The target is the plasmid stabilization system protein from Acidicapsa dinghuensis.

Target sequence: MRIRWLRQALRTLDEEATYIAADDKTAARLVVGRILEAVERLSEQPGAGRPGRVPGTRELVVRNTRYILPYRVRGDTIEILRVFHASRRPPKRW

Starting nanobody (VHH), numbered sequentially along the chain: EVQLVESGGGVVQPGGSLRLSCVASRIHLSDHISAWYRQTPGNQRDWLATIFNRYLTLYADSVKGRFTVSRDNAKNTVYLQMNSLRPEDTALYYCRDLTEGYWGQGTLVTVSS

A model of the two together, with the target as the first chain:
């Protein structure tokens, strides 16, 4: 399946990577790498995430990080909605 | 329809330099996240570098300090400047648009004495 990063998802990836890299670029590299690997596996197994806290969405936990990827399947495309830190409260909508 | 075309590969001596280019069509790289990967025969593609739409750059440890990723938005092109090349850098090099998941066809870099 195809992956599509929504604009807000790209913004949150960039913001989180930039935030981590300000203190530790090695940590940012590892976290970003794990996120990108998880998205690649999701393209092969779109059902790998769990039912999301926001109706109509799913959530993929990115192993060895504190990040969750809320997403939805739309036709032949997986839409990545955010890069979201697991300790934060989810919004009512993404 | 989206195409990524890598170029600039070739044969170079150890310690040499090459600049790879990746020209995109039908997407604007200024709004995308781009990355470089490489692959040796029988192995998975290894991530090397990423450039974000706000110009944050990140590198794998194996190439940090030797490789530099950059983007020219006017030419819709992402570059990989490779310095201090080693024989273990011999590989097929790919650019990838992470935003939509497209791959280029690859350009071969051979580092040998």
């Amino acid at each position: 399946m195809r992956i599509r990063w929504l604009r807000q998802a790209l913004r949150t990836l960039d913001e989180e990577a930039t935030y981590i890299a300000a203190d530790d670029k090695t940590a940012a590299r590892l976290v970003v790498g794990r996120i990108l690997e998880a998205v690649e596996r999701l393209s092969e197994q779109p059902g790998a995430g769990r039912p999301g806290r926001v109706p109509g969405t799913r959530e993929l936990v990115v192993r060895n990080t504190r990040y969750i990827l809320p997403y939805r399947v739309r036709g032949d495309t997986i839409e990545i909605l955010r890069v979201f830190h697991a300790s934060r409260r989810p919004p009512k909508r993404w | 329809e989206v195409q990524l075309v890598e170029s600039g590969g070739g044969v170079v001596q150890p310690g040499g330099s090459l600049r790879l280019s990746c020209v995109a069509s039908r997407i604007h790289l200024s709004d995308h996240i781009s990355a470089w990967y490489r692959q040796t025969p029988g192995n998975q593609r290894d991530w090397l570098a990423t450039i974000f739409n706000r110009y944050l750059t990140l590198y794998a440890d194996s190439v940090k300090g030797r490789f530099t990723v950059s983007r020219d938005n006017a030419k819709n092109t992402v570059y990989l400047q490779m310095n201090s090349l080693r024989p273990e850098d011999t590989a097929l090099y790919y650019c990838r648009d992470l935003t939509e998941g497209y791959w280029g066809q690859g350009t071969l870099v051979t580092v040998s004495s």

Nothing here has been tested at the bench: all structures and all effects on binding are computational predictions.

Trial 1 makes L58V in CDR2 of the starting design, the first incumbent. Computationally, the variant binds comparably to it, and the mutation is not kept. The starting design cannot be placed reliably on the target, whereas the variant docks with Val58 against target Arg29 and Val32. A defined pose alone evidently does not guarantee a gain.

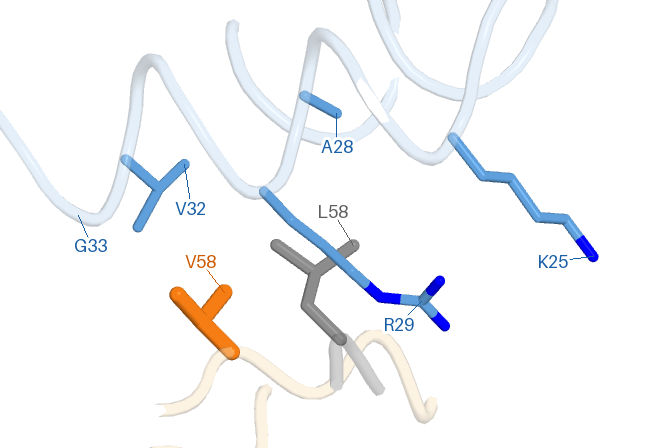
L58V near target Arg29 and Val32, with the old side chain gray, the new one orange and target residues blue. Only one of the repeated predictions is pictured each time, with dashes for its possible hydrogen bonds; some don't hold up in repeat predictions, and the text doesn't count them.

In trial 2, E100D is introduced into CDR3, and predicted binding is essentially unchanged. The acidic side chain becomes one methylene shorter, but neither version docks convincingly, so no contacts can be compared. The incumbent stays.

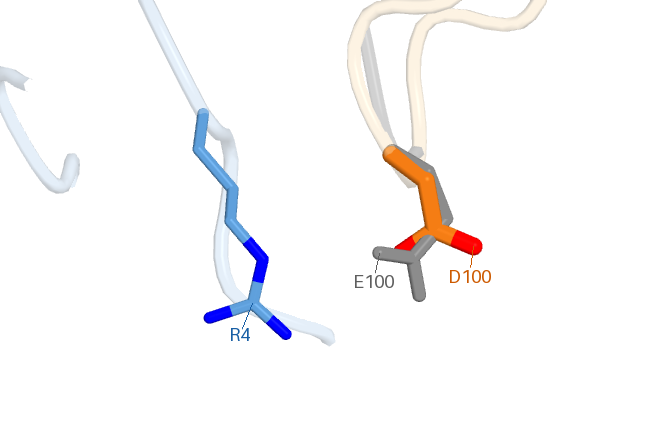
E100D near target Arg4, with the old binder laid onto the new pose.

In trial 3, the binder bearing R54S in CDR2 performs like the incumbent in the model and is set aside. The variant has a defined pose, in which Ser54 hydrogen-bonds to target Asp14. A hydroxyl suits that carboxylate, but the bond brings no net advantage.

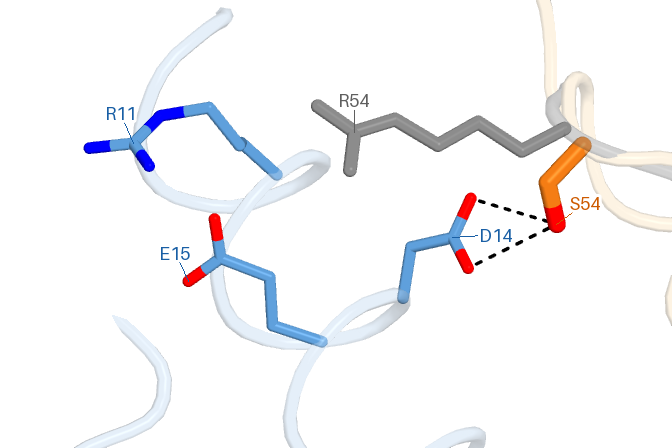
R54S with target Arg11, Asp14 and Glu15.

Trial 4 tests L98W in CDR3, and computed binding is comparable to that of the incumbent. The binder's placement is as uncertain with the large indole as with leucine, and Leu98 is retained.

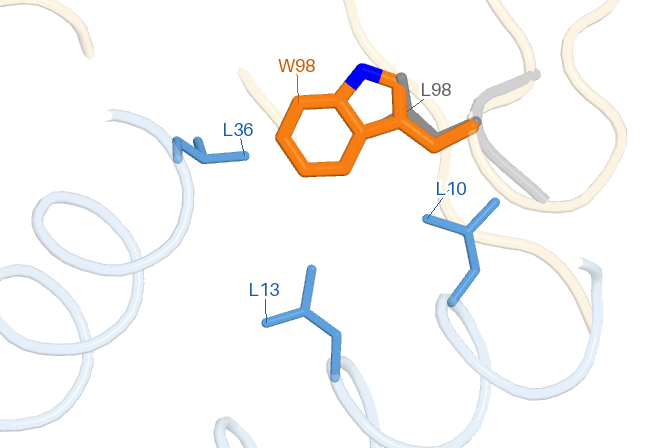
L98W near target Leu10, Leu13 and Leu36, with the old binder laid onto the new pose.

Trial 5 introduces T57N into CDR2, leaving predicted binding much as it was. This exchange of polar residues yields no reliable pose and therefore says little about the position. The starting design remains the incumbent.

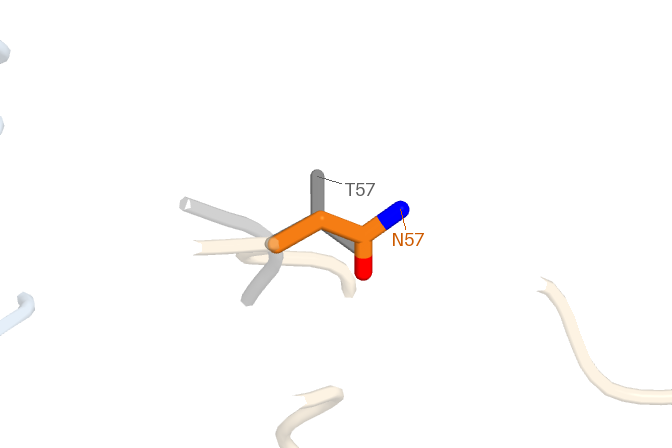
T57N, with no target residue close enough to be drawn.

In trial 6, the binder bearing F52L in CDR2 is predicted to outperform the incumbent and replaces it. The previously unsettled nanobody now docks, with Leu52 resting against Leu13 and Val32 on the target's helical surface. A smaller, more flexible aliphatic side chain probably fits this hydrophobic patch more easily than a rigid ring.

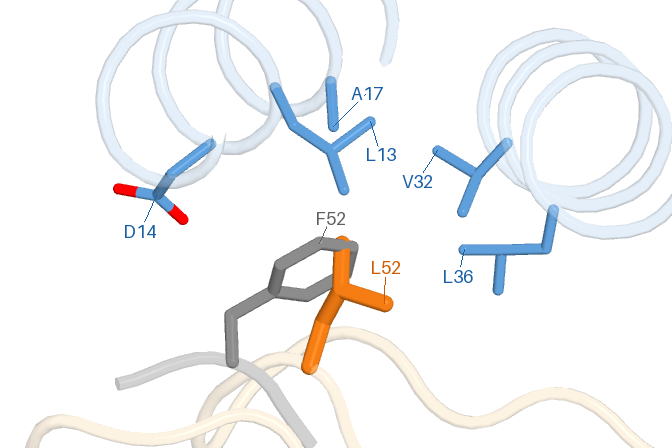
F52L with target Leu13, Ala17, Val32 and Leu36.

Trial 7 places T99V in CDR3 of the F52L design. Computationally, it binds far less well and is discarded. Binder Thr99 touches target Leu10 and forms a main-chain hydrogen bond with Trp5, which lies in a target strand; with valine, the pose becomes unreliable. The two side chains are nearly the same size, suggesting that the hydroxyl matters, perhaps by supporting the loop's conformation.

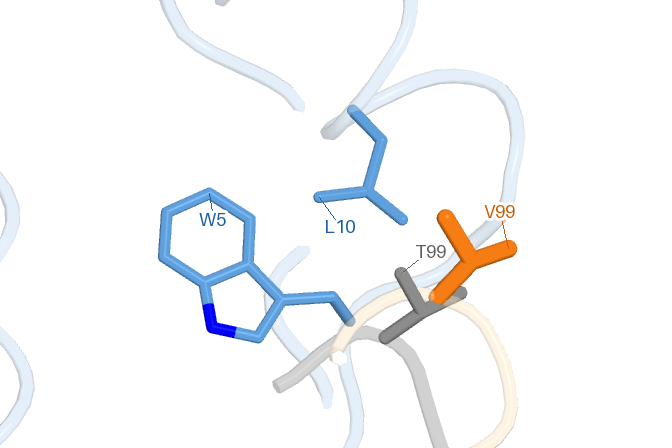
T99V with target Trp5 and Leu10.

When trial 8 introduces L58Y into CDR2, modelled binding weakens, and the incumbent stands. Binder Leu58 lies against target Arg29 and Val32, but the tyrosine variant has no dependable placement. The phenol ring may be a poor match for the shape of this site.

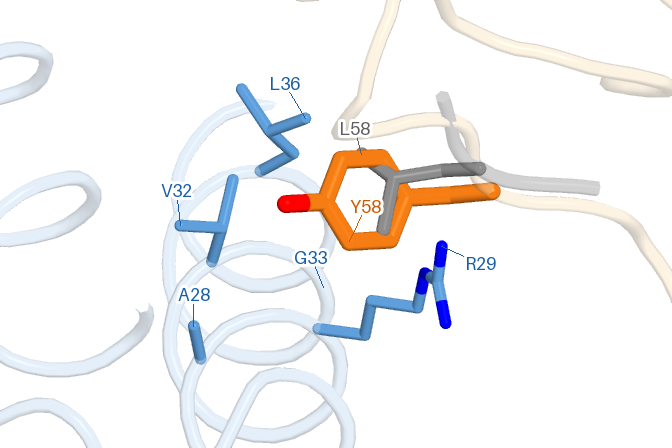
L58Y with target Arg29, Val32, Gly33 and Leu36.

In trial 9, the binder bearing N53V in CDR2 is predicted to perform like the incumbent and is not adopted. Binder Asn53 hydrogen-bonds to target Asp14, whereas Val53 makes a nonpolar contact with target Leu10. Binder Thr99 meanwhile loses its own contact with Leu10, so gains and losses may cancel.

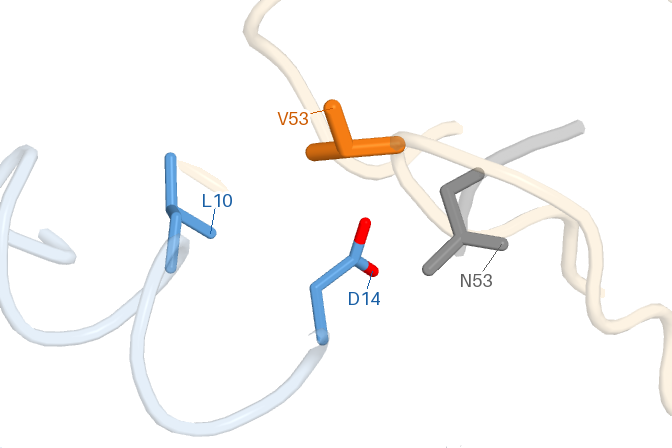
N53V near target Leu10 and Asp14, with the old binder laid onto the new pose.

Trial 10 revisits E100D, now alongside Leu52, and computed binding is again comparable to the incumbent's. Binder Glu100 only grazes target Arg4, and Asp100 brushes Ile3 and Arg4. Such marginal contacts, with the charge preserved, plausibly explain why length matters little. Glu100 stays.

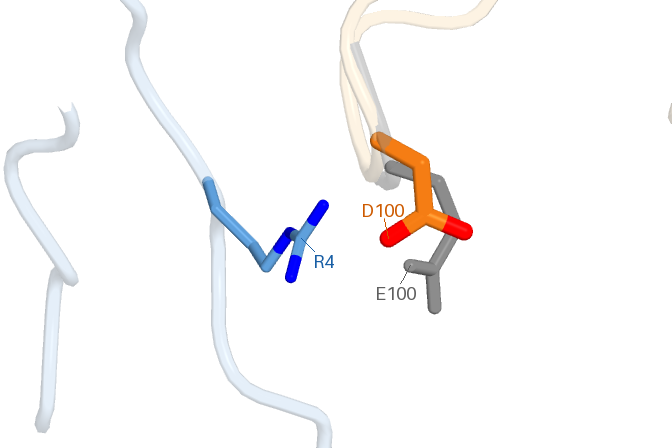
E100D with target Arg4.

With L58R introduced in trial 11, predicted binding is weakened, and the mutation is dropped. Leucine's contacts with target Arg29 and Val32 give way to an uncertain pose. A positive charge near Arg29 could be unfavorable, but neutral tyrosine also loses ground, so poor fit may be the common cause.

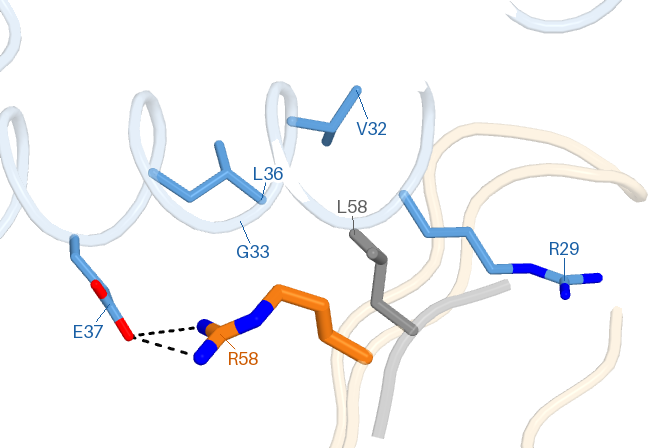
L58R with target Arg29, Val32, Leu36 and Glu37.

In trial 12, the binder bearing N53G matches the incumbent in the model and is not carried forward. The hydrogen bond from binder Asn53 to target Asp14 is reduced to a glancing contact. Since both glycine and valine are tolerated, that bond appears dispensable.

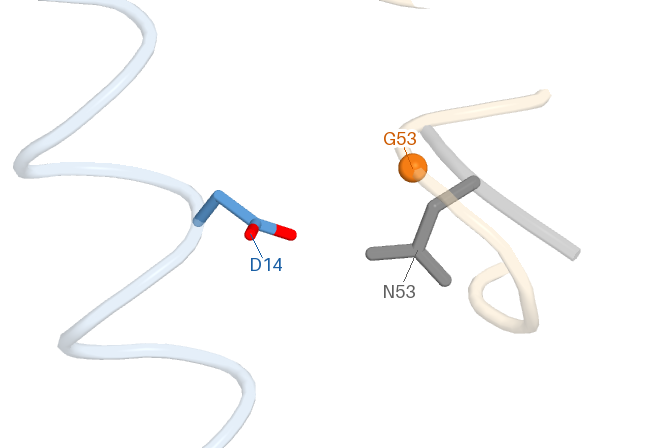
N53G with target Asp14.

Trial 13 tests T99I, which computationally binds far less well than the incumbent and is rejected. The binder again loses its defined pose, which included the main-chain bond to target Trp5 and the contact with Leu10. Isoleucine, like valine, keeps threonine's β-branch, so branching alone seems insufficient.

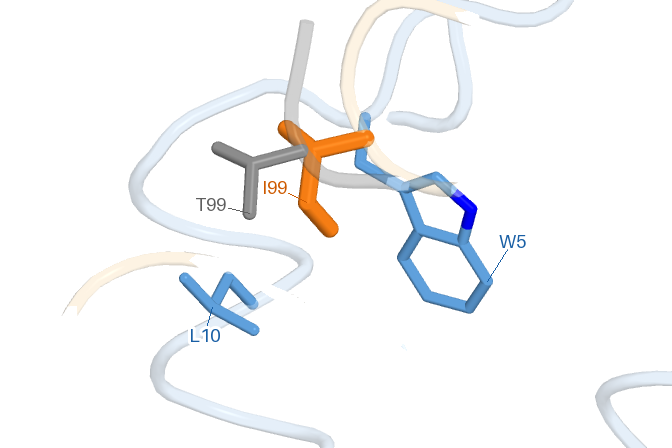
T99I with target Trp5 and Leu10.

When trial 14 introduces L56F into CDR2, predicted binding improves, and the design with Leu52 and Phe56 becomes the incumbent. Binder Leu56 contacts target Ala17 and Arg29; Phe56 keeps both and adds Ala21 and Ala28. The small alanine side chains probably leave a shallow nonpolar surface that a ring covers well. The gain comes despite the loss of a backbone hydrogen bond from binder Thr57 to target Arg29.

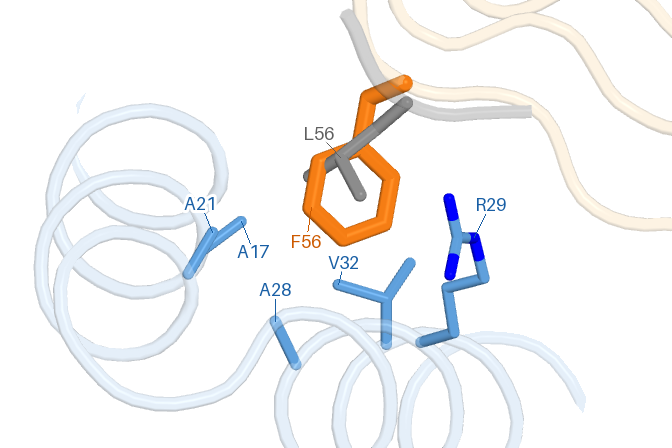
L56F with target Ala17, Ala21, Ala28, Arg29 and Val32.

In trial 15, the binder bearing T57N underperforms the new incumbent by a wide predicted margin, and Thr57 is retained. Threonine makes only slight contact with target Arg29, and asparagine has no persistent target contact. So small a change does not explain the loss. Threonine may help shape the segment between binder Phe56 and Leu58, a role that would have been hidden in the poorly docked starting design.

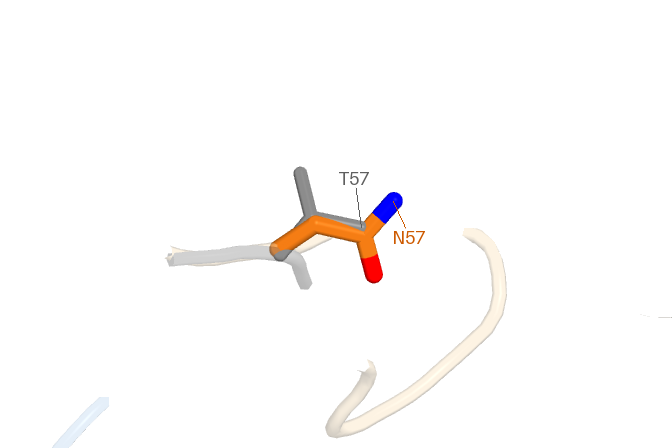
T57N, with the old binder laid onto the new pose and no target residue near enough to be drawn.

Trial 16 makes T99F, and computed binding is far poorer than the incumbent's, so it too is discarded. Binder Thr99 holds the main-chain bond to target Trp5, whereas the phenylalanine variant cannot be placed with confidence. Hydrophobic replacements of three sizes have now fared badly, consistent with a need for a small polar residue, although the backbone contact does not itself explain that preference.

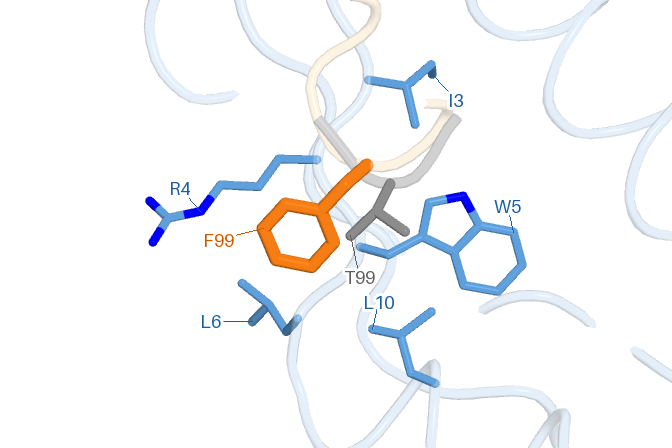
T99F near target Arg4, Trp5 and Leu10, with the variant laid onto the earlier design's pose.

When L58V is reintroduced in trial 17, predicted binding is greatly weakened, and the incumbent is unchanged. Binder Leu58 contacts target Arg29 and Val32, while the shorter valine leaves the pose unresolved. With tyrosine and arginine also unfavorable, the site seems to prefer leucine's particular size and shape. The neutral result in trial 1 probably reflects a starting design with little to lose.

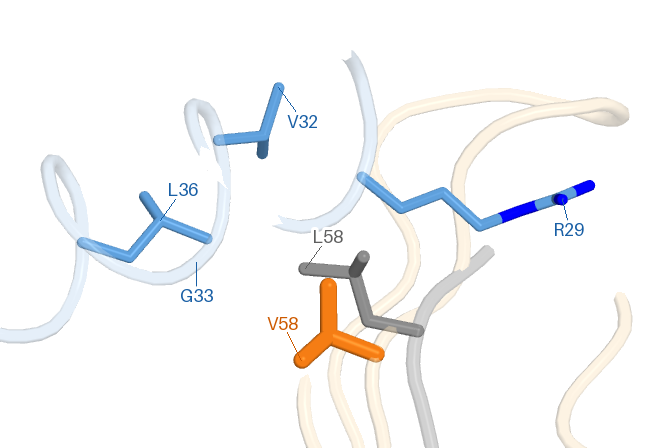
L58V with target Arg29, Val32, Gly33 and Leu36.

In trial 18, the binder bearing G101D in CDR3 outperforms the incumbent in the model and takes its place. Glycine scarcely reaches target Ile3, whereas Asp101 lies against it and hydrogen-bonds to its backbone. Elsewhere, binder Leu52 regains contact with target Val32 and binder Thr57 recovers its backbone bond to Arg29, while binder Glu100 loses contact with Arg4. A side chain at position 101 plausibly anchors the loop to the target strand.

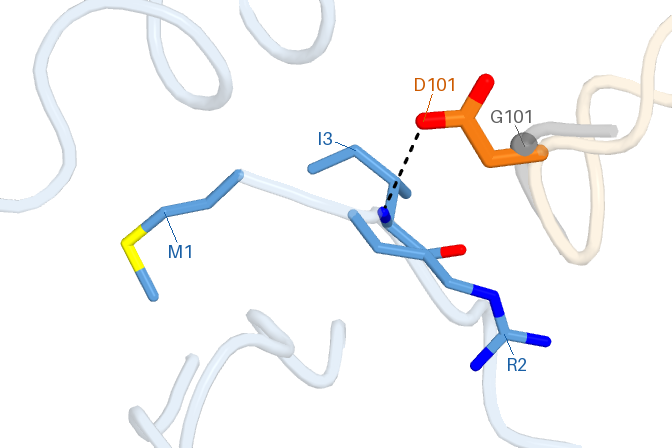
G101D with target Met1, Arg2 and Ile3.

Trial 19 changes the same position with D101W. Computationally, the variant binds more favorably than the incumbent and is kept. Aspartate's hydrogen bond to target Ile3 is lost, but Trp101 spans Arg2 and Ile3 in the strand and Val39, Glu40 and Ser43 in a helix. Binder Ile33 also gains contact with target Leu36. Both aspartate and tryptophan engage Ile3, and the indole's broader coverage probably outweighs the lost bond.

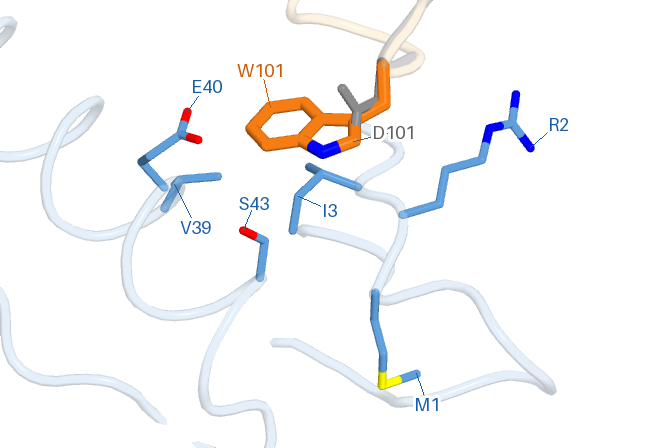
D101W with target Arg2, Ile3, Val39, Glu40 and Ser43.

The best design overall carries F52L, L56F and G101W, the last reached through aspartate. It has a confidently modelled interface and is predicted to bind far better than the starting design.

Final sequence: EVQLVESGGGVVQPGGSLRLSCVASRIHLSDHISAWYRQTPGNQRDWLATILNRYFTLYADSVKGRFTVSRDNAKNTVYLQMNSLRPEDTALYYCRDLTEWYWGQGTLVTVSS

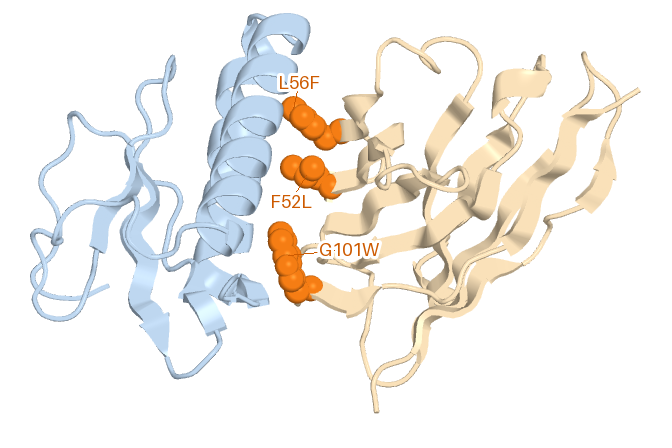
The whole final complex, with the target pale blue, the binder pale orange and side chains that differ from the start as orange spheres.

On the target's helices, the predictions favor hydrophobic side chains of well-matched shape. In the final model, binder Leu52 meets Leu13 and Val32, the aromatic Phe56 covers Ala17, Ala28, Arg29 and Val32, and Leu58 rests on Arg29. Binder Thr57 adds a backbone hydrogen bond to Arg29. Ile33 in CDR1, which was never varied, contacts target Trp5, Leu10 and Leu36.

Along the target's N-terminal strand, the predictions favor threonine at binder position 99, bonded through its main chain to Trp5, and a large aromatic residue at 101 that bridges strand and helix. Polar contacts surround these anchors: binder Glu100 forms a salt bridge and a backbone hydrogen bond with target Arg2, binder Tyr102 hydrogen-bonds to the same arginine, and binder Arg96 pairs with target Glu40. Their individual contributions are not established. Position 53 appears permissive despite its hydrogen bond to target Asp14, and position 100 accepted either acid in the earlier designs.

The predictions argue against hydrophobic replacements for Thr99, against valine, tyrosine or arginine at 58, against asparagine at 57, and against returning to phenylalanine at 52 or glycine at 101. They also favor retesting neutral mutations once a binder docks reliably, since a change that seems harmless in an unsettled design can prove costly in a better one.